# Shaping a nanobody against an ArnR1-like domain

The target is an ArnR1-like winged helix-turn-helix domain-containing protein from Geoglobus acetivorans, possibly just one domain of it.

Target sequence: MLSGNMLRVLALLEHGDMDFTSIKKSVRISEKMLESVIARLVEQNFINKEGETYRLTEKGFEVLKKQKA

Starting nanobody: QVQLQESGGGLVQAGDSLRLSCTTSGSISSVRGVGWFRQAPGEEREFGASINKNGNTHYADSVKGRFTISRDNAKNTVYLQMNSLKAEDTAVYYCAARVLKKGSKGRYTRYWGQGTQVTVSS

Here is the predicted structure of the unmutated complex.
Amino acid sequence: MLSGNMLRVLALLEHGDMDFTSIKKSVRISEKMLESVIARLVEQNFINKEGETYRLTEKGFEVLKKQKA
Amino acid sequence: QVQLQESGGGLVQAGDSLRLSCTTSGSISSVRGVGWFRQAPGEEREFGASINKNGNTHYADSVKGRFTISRDNAKNTVYLQMNSLKAEDTAVYYCAARVLKKGSKGRYTRYWGQGTQVTVSS
């Protein structure tokens, strides 16, 4: 379903939009890995890039809630 | 709190230009960026363009090359210059301010203006 790093990024964004640098500091994985994780999340329409920040979509909220249940 | 007021919308012909303005007030020192979004009837609100506190700009692919975002810090105003307008640009245009949330680790909240209608007739 979702990788562990994908879930960590979704969970971070549940509480507000974040820029790449802030996500990187919180997840503490390599920049290259985070770029890949974010690219997959955008492709799946779980997050949107809106300028410098990323926002959780409705689909992203739904998938995160299902994982917590 | 941050308040935003859009202006400059209207009815124009395809091929025309129009400049939107977004003036911010209130706790403006907390604003880290301002963006323009638009919403056509029956559609979700979509990102168009943004400018951050450092002057860096970002554009959605649908408007790149036709729209230019700029800022006048003395007036606390952000402009969206829209050139070569098309019927598909018809929408309500909203500006939004991006502000760091108090007590959050790098998280933002957004404050929205009321929107201004842009209608492009063929």

The site spans target helix residues Leu12, His15, Ser22 and Glu58, loop residues Gly16 to Met18, and a strand-and-loop stretch from Lys49 to Thr53. Numbering runs sequentially along each chain, without an antibody scheme.

All structures and changes in binding here are computed, not measured. Each design makes replacements in the binder and is compared with the baseline, the best design so far.

## 1. Positions 101 and 107

Will lysine 101 to tyrosine and arginine 107 to lysine let the binder engage more strongly? Both sit in the CDR3 loop. Lys101 hydrogen-bonds to the target's His15 backbone; Arg107 bonds to its Leu12 backbone and packs against His15, Gly16 and Met18.

Result: No, far less strongly, by prediction. No reliable pose emerges. Lysine keeps the charge, but may not reproduce arginine's flat, hydrogen-bonding tip.

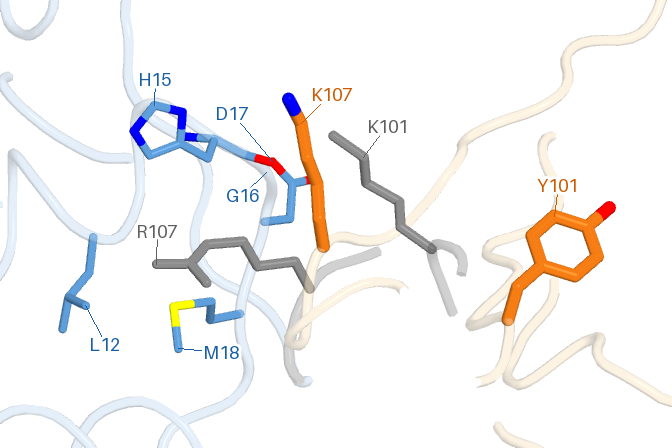
Arginine 107 to lysine and lysine 101 to tyrosine near target Leu12, His15 and Met18, with old side chains gray, new ones orange and target residues blue. Dashes in these pictures mark polar contacts in a single prediction; the text goes by what most predictions agree on, which may be fewer bonds.

## 2. Positions 101 and 106

How would lysine 101 to aspartate and glycine 106 to threonine change engagement? Lys101 bonds to target His15, while CDR3's Gly106 grazes target Asp17, Met18, Asp19 and Ser22.

Result: Predicted engagement weakens sharply, with no dependable placement. Aspartate cannot donate lysine's hydrogen bond and may be repelled by this acidic site.

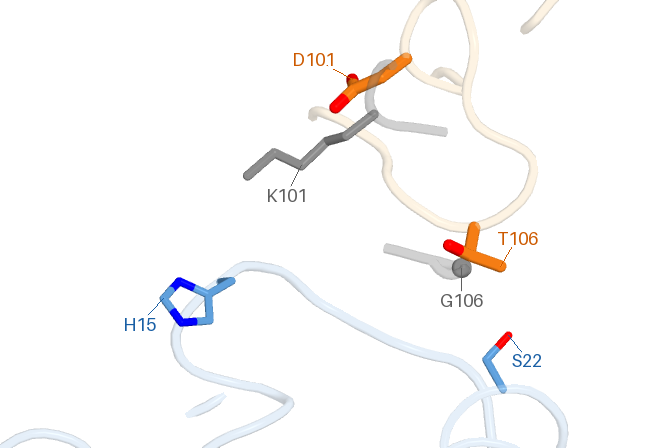
Glycine 106 to threonine and lysine 101 to aspartate near target His15 and Ser22.

## 3. Positions 56 and 98

Would asparagine 56 to glutamine and arginine 98 to tyrosine give a better binder? Asn56, in CDR2, brushes target Glu52. Arg98, in CDR3, forms a salt bridge with Glu52 and packs against target Thr53.

Result: No, a roughly equivalent binder is predicted, so the baseline stays. Gln56 still only brushes Glu52. Tyr98 keeps the Thr53 packing and bonds to the target's Glu50 backbone.

Binder Tyr108 gains packing and a hydrogen bond with target Asp19, while Lys101 loses its bond and binder Arg110 its bridge to target Asp17. Gains and losses may cancel, and Arg98's charge looks dispensable.

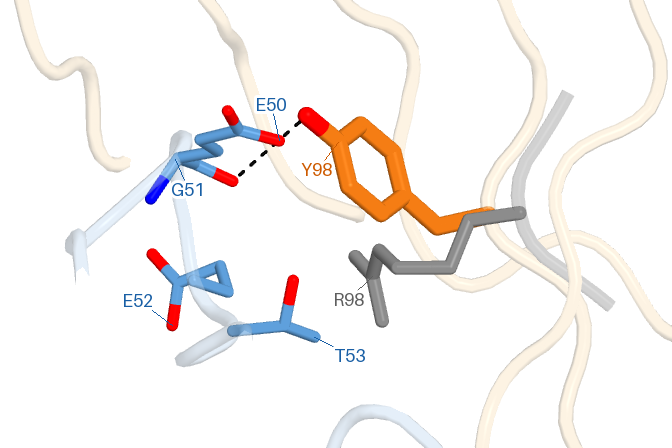
Arginine 98 to tyrosine beside target Glu50, Glu52 and Thr53.

## 4. Positions 52, 98 and 108

What is the net effect of asparagine 52 to leucine, arginine 98 to aspartate and tyrosine 108 to tryptophan? CDR2's Asn52 hydrogen-bonds to target Glu52, which Arg98 bridges. CDR3's Tyr108 pairs backbone to backbone with target Asp17 and packs against it and Thr53.

Result: A large predicted loss, without a credible pose. Asp98 would face a like charge, and tryptophan may crowd the Asp17 pairing.

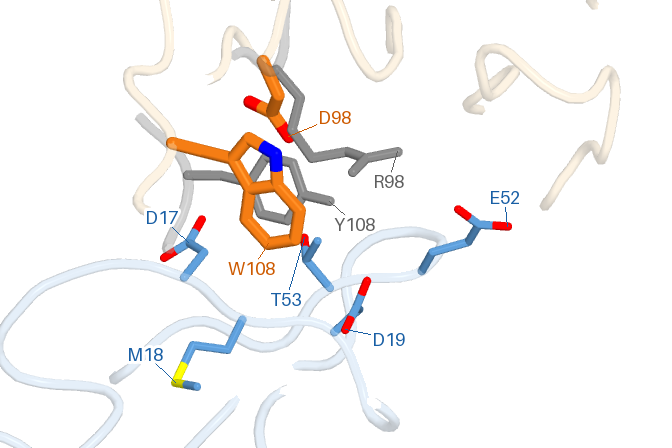
Tyrosine 108 to tryptophan and arginine 98 to aspartate near target Asp17, Glu52 and Thr53.

## 5. Positions 98, 106 and 108

Will arginine 98 to leucine, glycine 106 to serine and tyrosine 108 to glycine strengthen engagement? Arg98 and Tyr108 both rest against target Thr53; Gly106 skims the target's Met18 loop.

Result: No, modelled engagement is much weaker, and the pose is uncertain. Glycine removes the ring and may loosen the backbone that pairs with target Asp17.

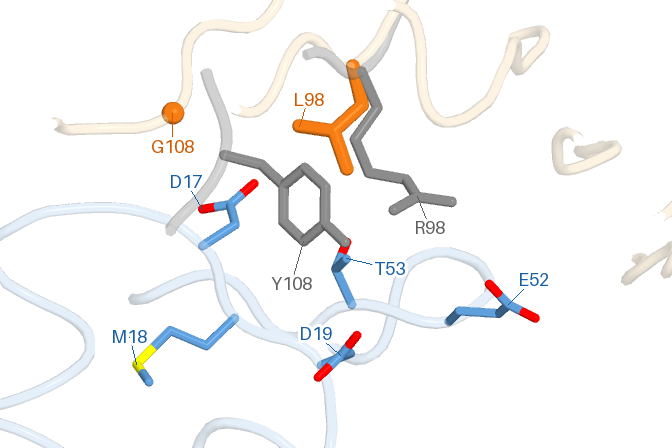
Arginine 98 to leucine and tyrosine 108 to glycine near target Asp17, Glu52 and Thr53.

## 6. Positions 107 and 110

How would arginine 107 to serine and arginine 110 to aspartate alter engagement? Arg107 reaches target Leu12. CDR3's Arg110 bridges target Asp17 and Glu50, though it lies near the target's positive Arg55.

Result: Computed engagement drops steeply, leaving no trustworthy pose. Serine is probably too short, and Asp110 would sit between acidic residues.

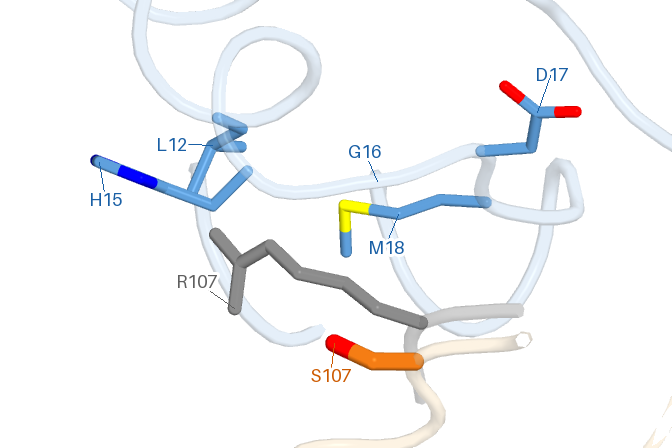
Arginine 107 to serine near target Leu12, His15 and Met18.

## 7. Positions 98, 101 and 110

Would arginine 98 to histidine, lysine 101 to leucine and arginine 110 to tyrosine improve the binder? The originals contact target Glu52, His15, and the Asp17 and Glu50 pair, respectively.

Result: No, a far worse binder is expected, with no settled placement. Removing so much positive charge probably suits the acidic surface poorly.

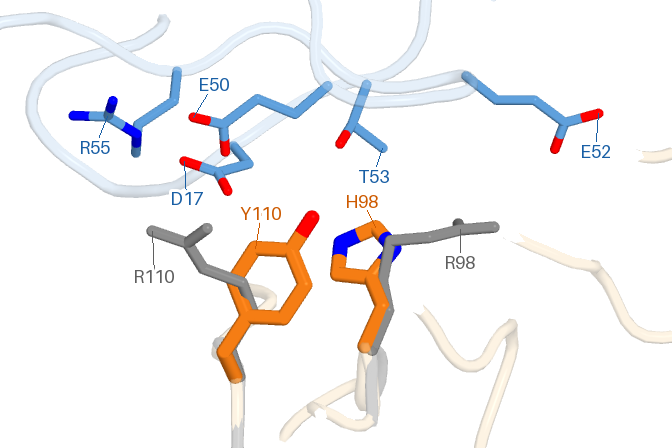
Arginine 110 to tyrosine and arginine 98 to histidine near target Asp17, Glu50 and Glu52.

## 8. Positions 58 and 107

What follows overall from histidine 58 to asparagine and arginine 107 to serine? His58, in CDR2, packs against target Gly51 and Glu52; Arg107 lies along target His15, Gly16 and Met18.

Result: A heavy loss in predicted binding, and no convincing pose. Shorter side chains may give up packing on both sides of the site.

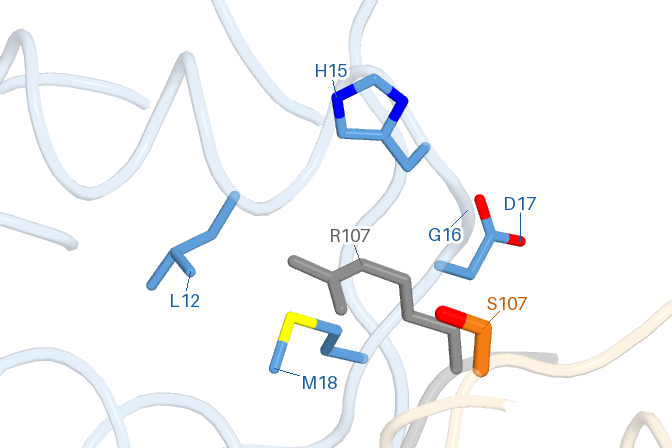
Arginine 107 to serine beside target His15, Gly16 and Met18.

## 9. Positions 101, 106 and 108

Will lysine 101 to histidine, glycine 106 to asparagine and tyrosine 108 to threonine tighten engagement? The originals follow the target from His15 through the Met18 loop, with Tyr108 also touching Thr53.

Result: No, predicted engagement is far weaker and the placement unreliable. Threonine may be too small to replace the ring's packing.

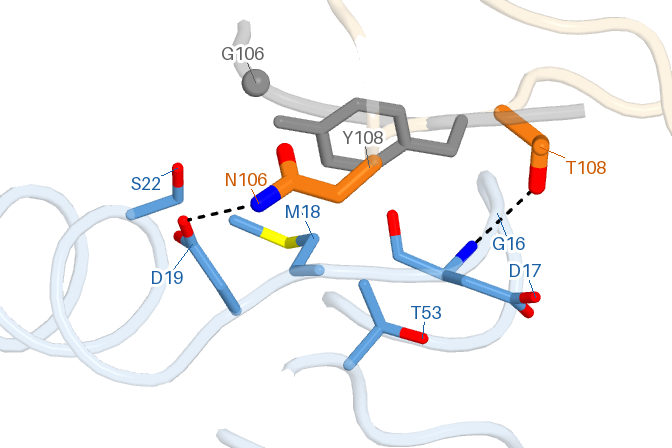
Tyrosine 108 to threonine and glycine 106 to asparagine near target Asp17, Met18 and Thr53.

## 10. Positions 52, 106 and 110

How would asparagine 52 to isoleucine, glycine 106 to proline and arginine 110 to lysine affect engagement? Asn52 bonds to target Glu52, Gly106 skims Met18, and Arg110 bridges Asp17 and Glu50.

Result: Modelled engagement weakens greatly, with no clear pose. Proline may distort CDR3, and lysine may span the acids less well than arginine.

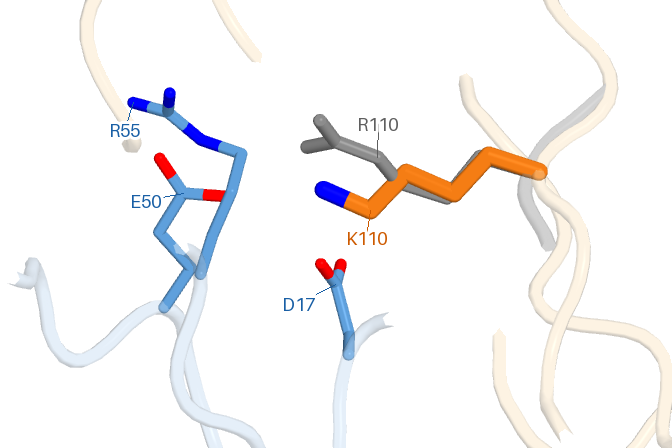
Arginine 110 to lysine near target Asp17, Glu50 and Arg55.

## 11. Positions 107, 108 and 110

Would arginine 107 to tyrosine, tyrosine 108 to glutamine and arginine 110 to histidine make a better binder? Together the originals hold the target from Leu12 to Met18, plus Glu50 and Thr53.

Result: No, a much worse one is predicted, lacking a dependable pose. Histidine, mostly neutral, is unlikely to sustain Arg110's salt bridges.

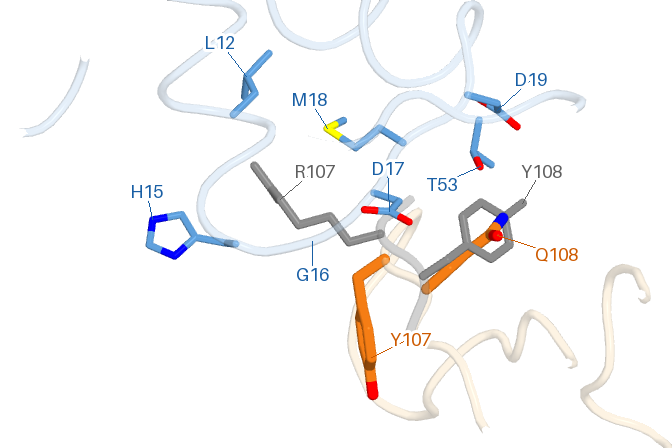
Arginine 107 to tyrosine and tyrosine 108 to glutamine near target Leu12, Asp17 and Thr53.

## 12. Positions 50, 107 and 108

What is the net effect of serine 50 to aspartate, arginine 107 to leucine and tyrosine 108 to aspartate? CDR2's Ser50 grazes target Gly51, while Arg107 and Tyr108 grip the target's Asp17 loop.

Result: A large computed loss, with the pose in doubt. The added acids probably repel the target's, and leucine's side chain cannot hydrogen-bond.

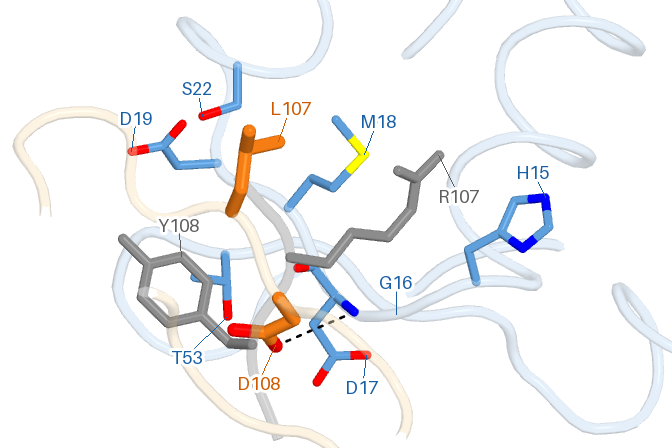
Tyrosine 108 to aspartate and arginine 107 to leucine near target Asp17, Met18 and Asp19.

## 13. Positions 28, 98 and 106

Will isoleucine 28 to threonine, arginine 98 to leucine and glycine 106 to serine let the binder engage more strongly? CDR1's Ile28 makes no steady contact, Arg98 touches target Glu52 and Thr53, and Gly106 skims Met18.

Result: Yes, more strongly, by prediction, and this becomes the baseline. Leu98 gives up the salt bridge but packs against Thr53. Ser106 touches only lightly, Thr28 has no lasting contact, and binder Arg110 gains a bond to the target's Glu50 backbone.

These contacts do not clearly explain the gain. Design 5 shares Leu98 and Ser106, which suggests that losing Tyr108 is the problem there, although position 28 also differs.

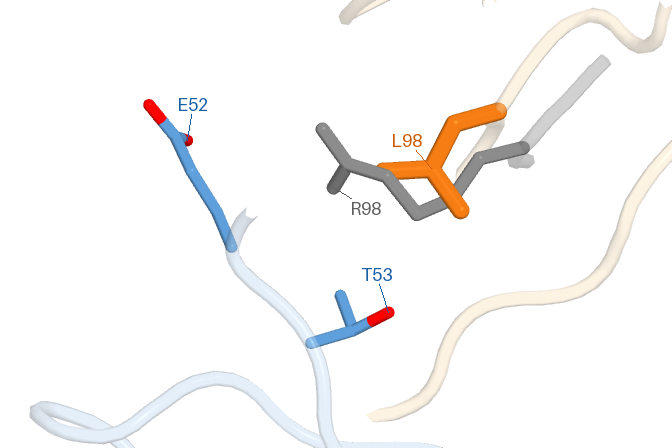
Arginine 98 to leucine beside target Glu52 and Thr53.

## 14. Positions 98, 106 and 107

How would leucine 98 to glutamine, serine 106 to glycine and arginine 107 to serine change engagement? Leu98 rests on target Thr53, Ser106 brushes Met18, and Arg107 bonds to Leu12.

Result: Predicted engagement falls sharply, with no reliable pose. Ser107 also appears in designs 6 and 8, making it the likeliest cause.

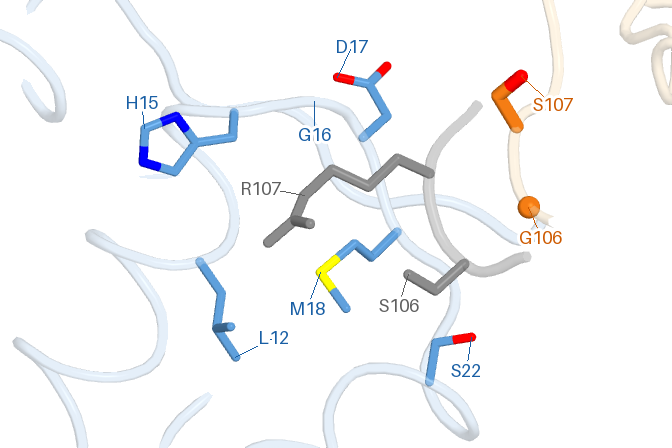
Arginine 107 to serine and serine 106 to glycine near target Leu12, Met18 and Ser22.

## 15. Positions 98, 107 and 108

Would leucine 98 to glycine, arginine 107 to isoleucine and tyrosine 108 to histidine yield a better binder? Leu98 and Tyr108 pack against target Thr53, and Arg107 against Met18. In this baseline Tyr108 also hydrogen-bonds to target Asp19.

Result: No, a far worse binder is expected, its placement unresolved. Every side chain shrinks, probably leaving gaps at the interface.

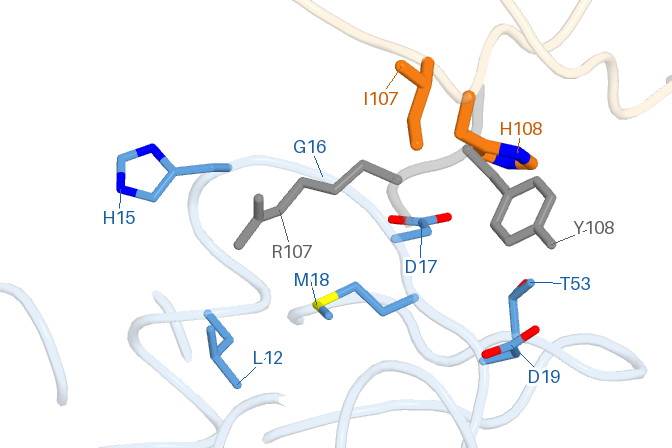
Tyrosine 108 to histidine and arginine 107 to isoleucine near target Met18, Asp19 and Thr53.

## 16. Positions 106, 107 and 108

What do serine 106 to tryptophan, arginine 107 to serine and tyrosine 108 to asparagine do to binding overall? This stretch lines the target's Asp17 loop, Ser106 lightly and the others closely.

Result: A large predicted loss, without a credible pose. Added bulk at 106 apparently cannot make up for the lost arginine and tyrosine.

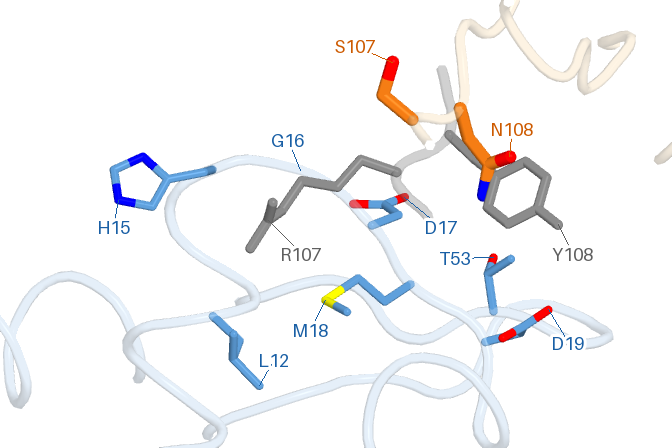
Tyrosine 108 to asparagine and arginine 107 to serine near target His15, Asp17 and Thr53.

## 17. Positions 58, 101 and 106

Will histidine 58 to arginine, lysine 101 to asparagine and serine 106 to tyrosine strengthen engagement? His58 packs against target Gly51 and Glu52, Lys101 bonds to His15, and Ser106 brushes Met18.

Result: No, computed engagement is far weaker, with no firm placement. Arg58 may fit the turn poorly or repel target Lys49, and Asn101 may fall short of His15.

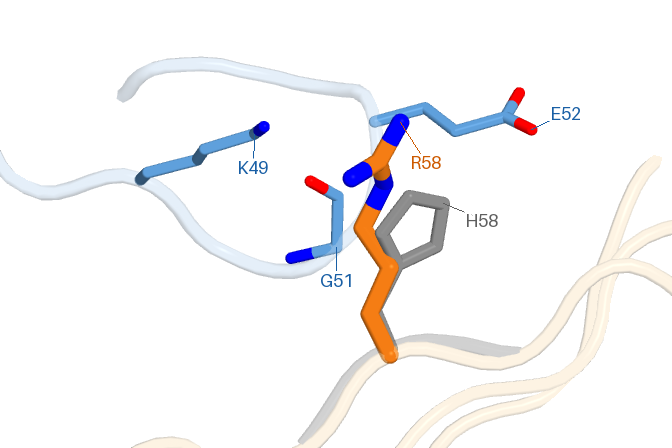
Histidine 58 to arginine near target Lys49, Gly51 and Glu52.

## 18. Positions 52 and 106

How would asparagine 52 to tyrosine and serine 106 to phenylalanine change engagement? Asn52 hydrogen-bonds to target Glu52, while Ser106 lightly touches target Asp17, Met18 and Ser22.

Result: Predicted engagement strengthens, and both replacements are kept. Tyr52 packs against Glu52 and bonds to its backbone, and Phe106 packs against Met18. Binder Asn56 and His58 gain hydrogen bonds to Glu52, while Leu98 loses its Thr53 packing.

Phenylalanine plausibly suits methionine's nonpolar side chain, and tyrosine offers both a ring and a hydroxyl, but their contributions cannot be separated.

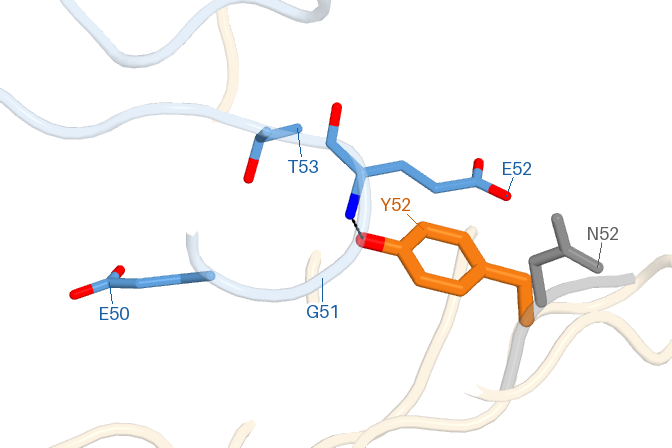
Asparagine 52 to tyrosine beside target Glu50, Gly51, Glu52 and Thr53.

## What this target wants from a binder

Design 18 is the best overall, carrying Thr28, Tyr52, Leu98 and Phe106. It has a confidently modelled interface and far better predicted binding than the start.

Final sequence: QVQLQESGGGLVQAGDSLRLSCTTSGSTSSVRGVGWFRQAPGEEREFGASIYKNGNTHYADSVKGRFTISRDNAKNTVYLQMNSLKAEDTAVYYCAALVLKKGSKFRYTRYWGQGTQVTVSS

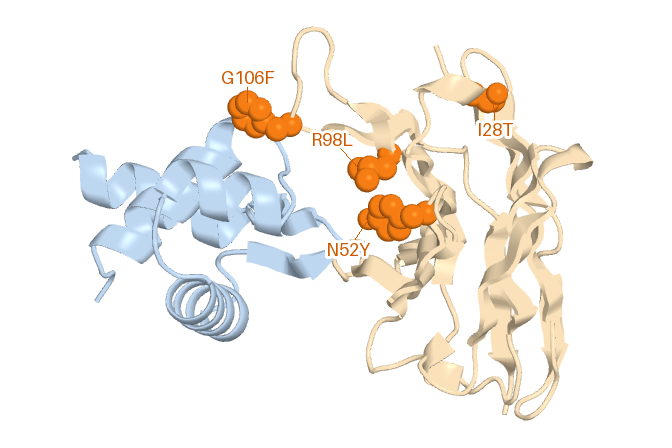
The final complex, with the target pale blue, the binder pale orange and side chains that differ from the start as orange spheres.

The predictions favor keeping the binder's CDR3 core: Arg107 reaching target Leu12 and lying along Met18, Tyr108 paired with Asp17 and packed against Thr53, and Arg110 bridging Asp17 and Glu50. They also favor keeping Lys101 and His58. Every design replacing any of these fares far worse, though always alongside other replacements.

Around that core, they favor aromatic side chains at binder positions 52 and 106, against target Glu52 and Met18, with Asn56 and His58 hydrogen-bonding to Glu52. Position 98 needs no positive charge and accepts leucine or tyrosine. Framework Phe37 and Phe47 pack against target Glu50 but remain untested.

The predictions argue against adding aspartate near this acidic site, shortening the core side chains, or assuming that lysine can stand in for arginine.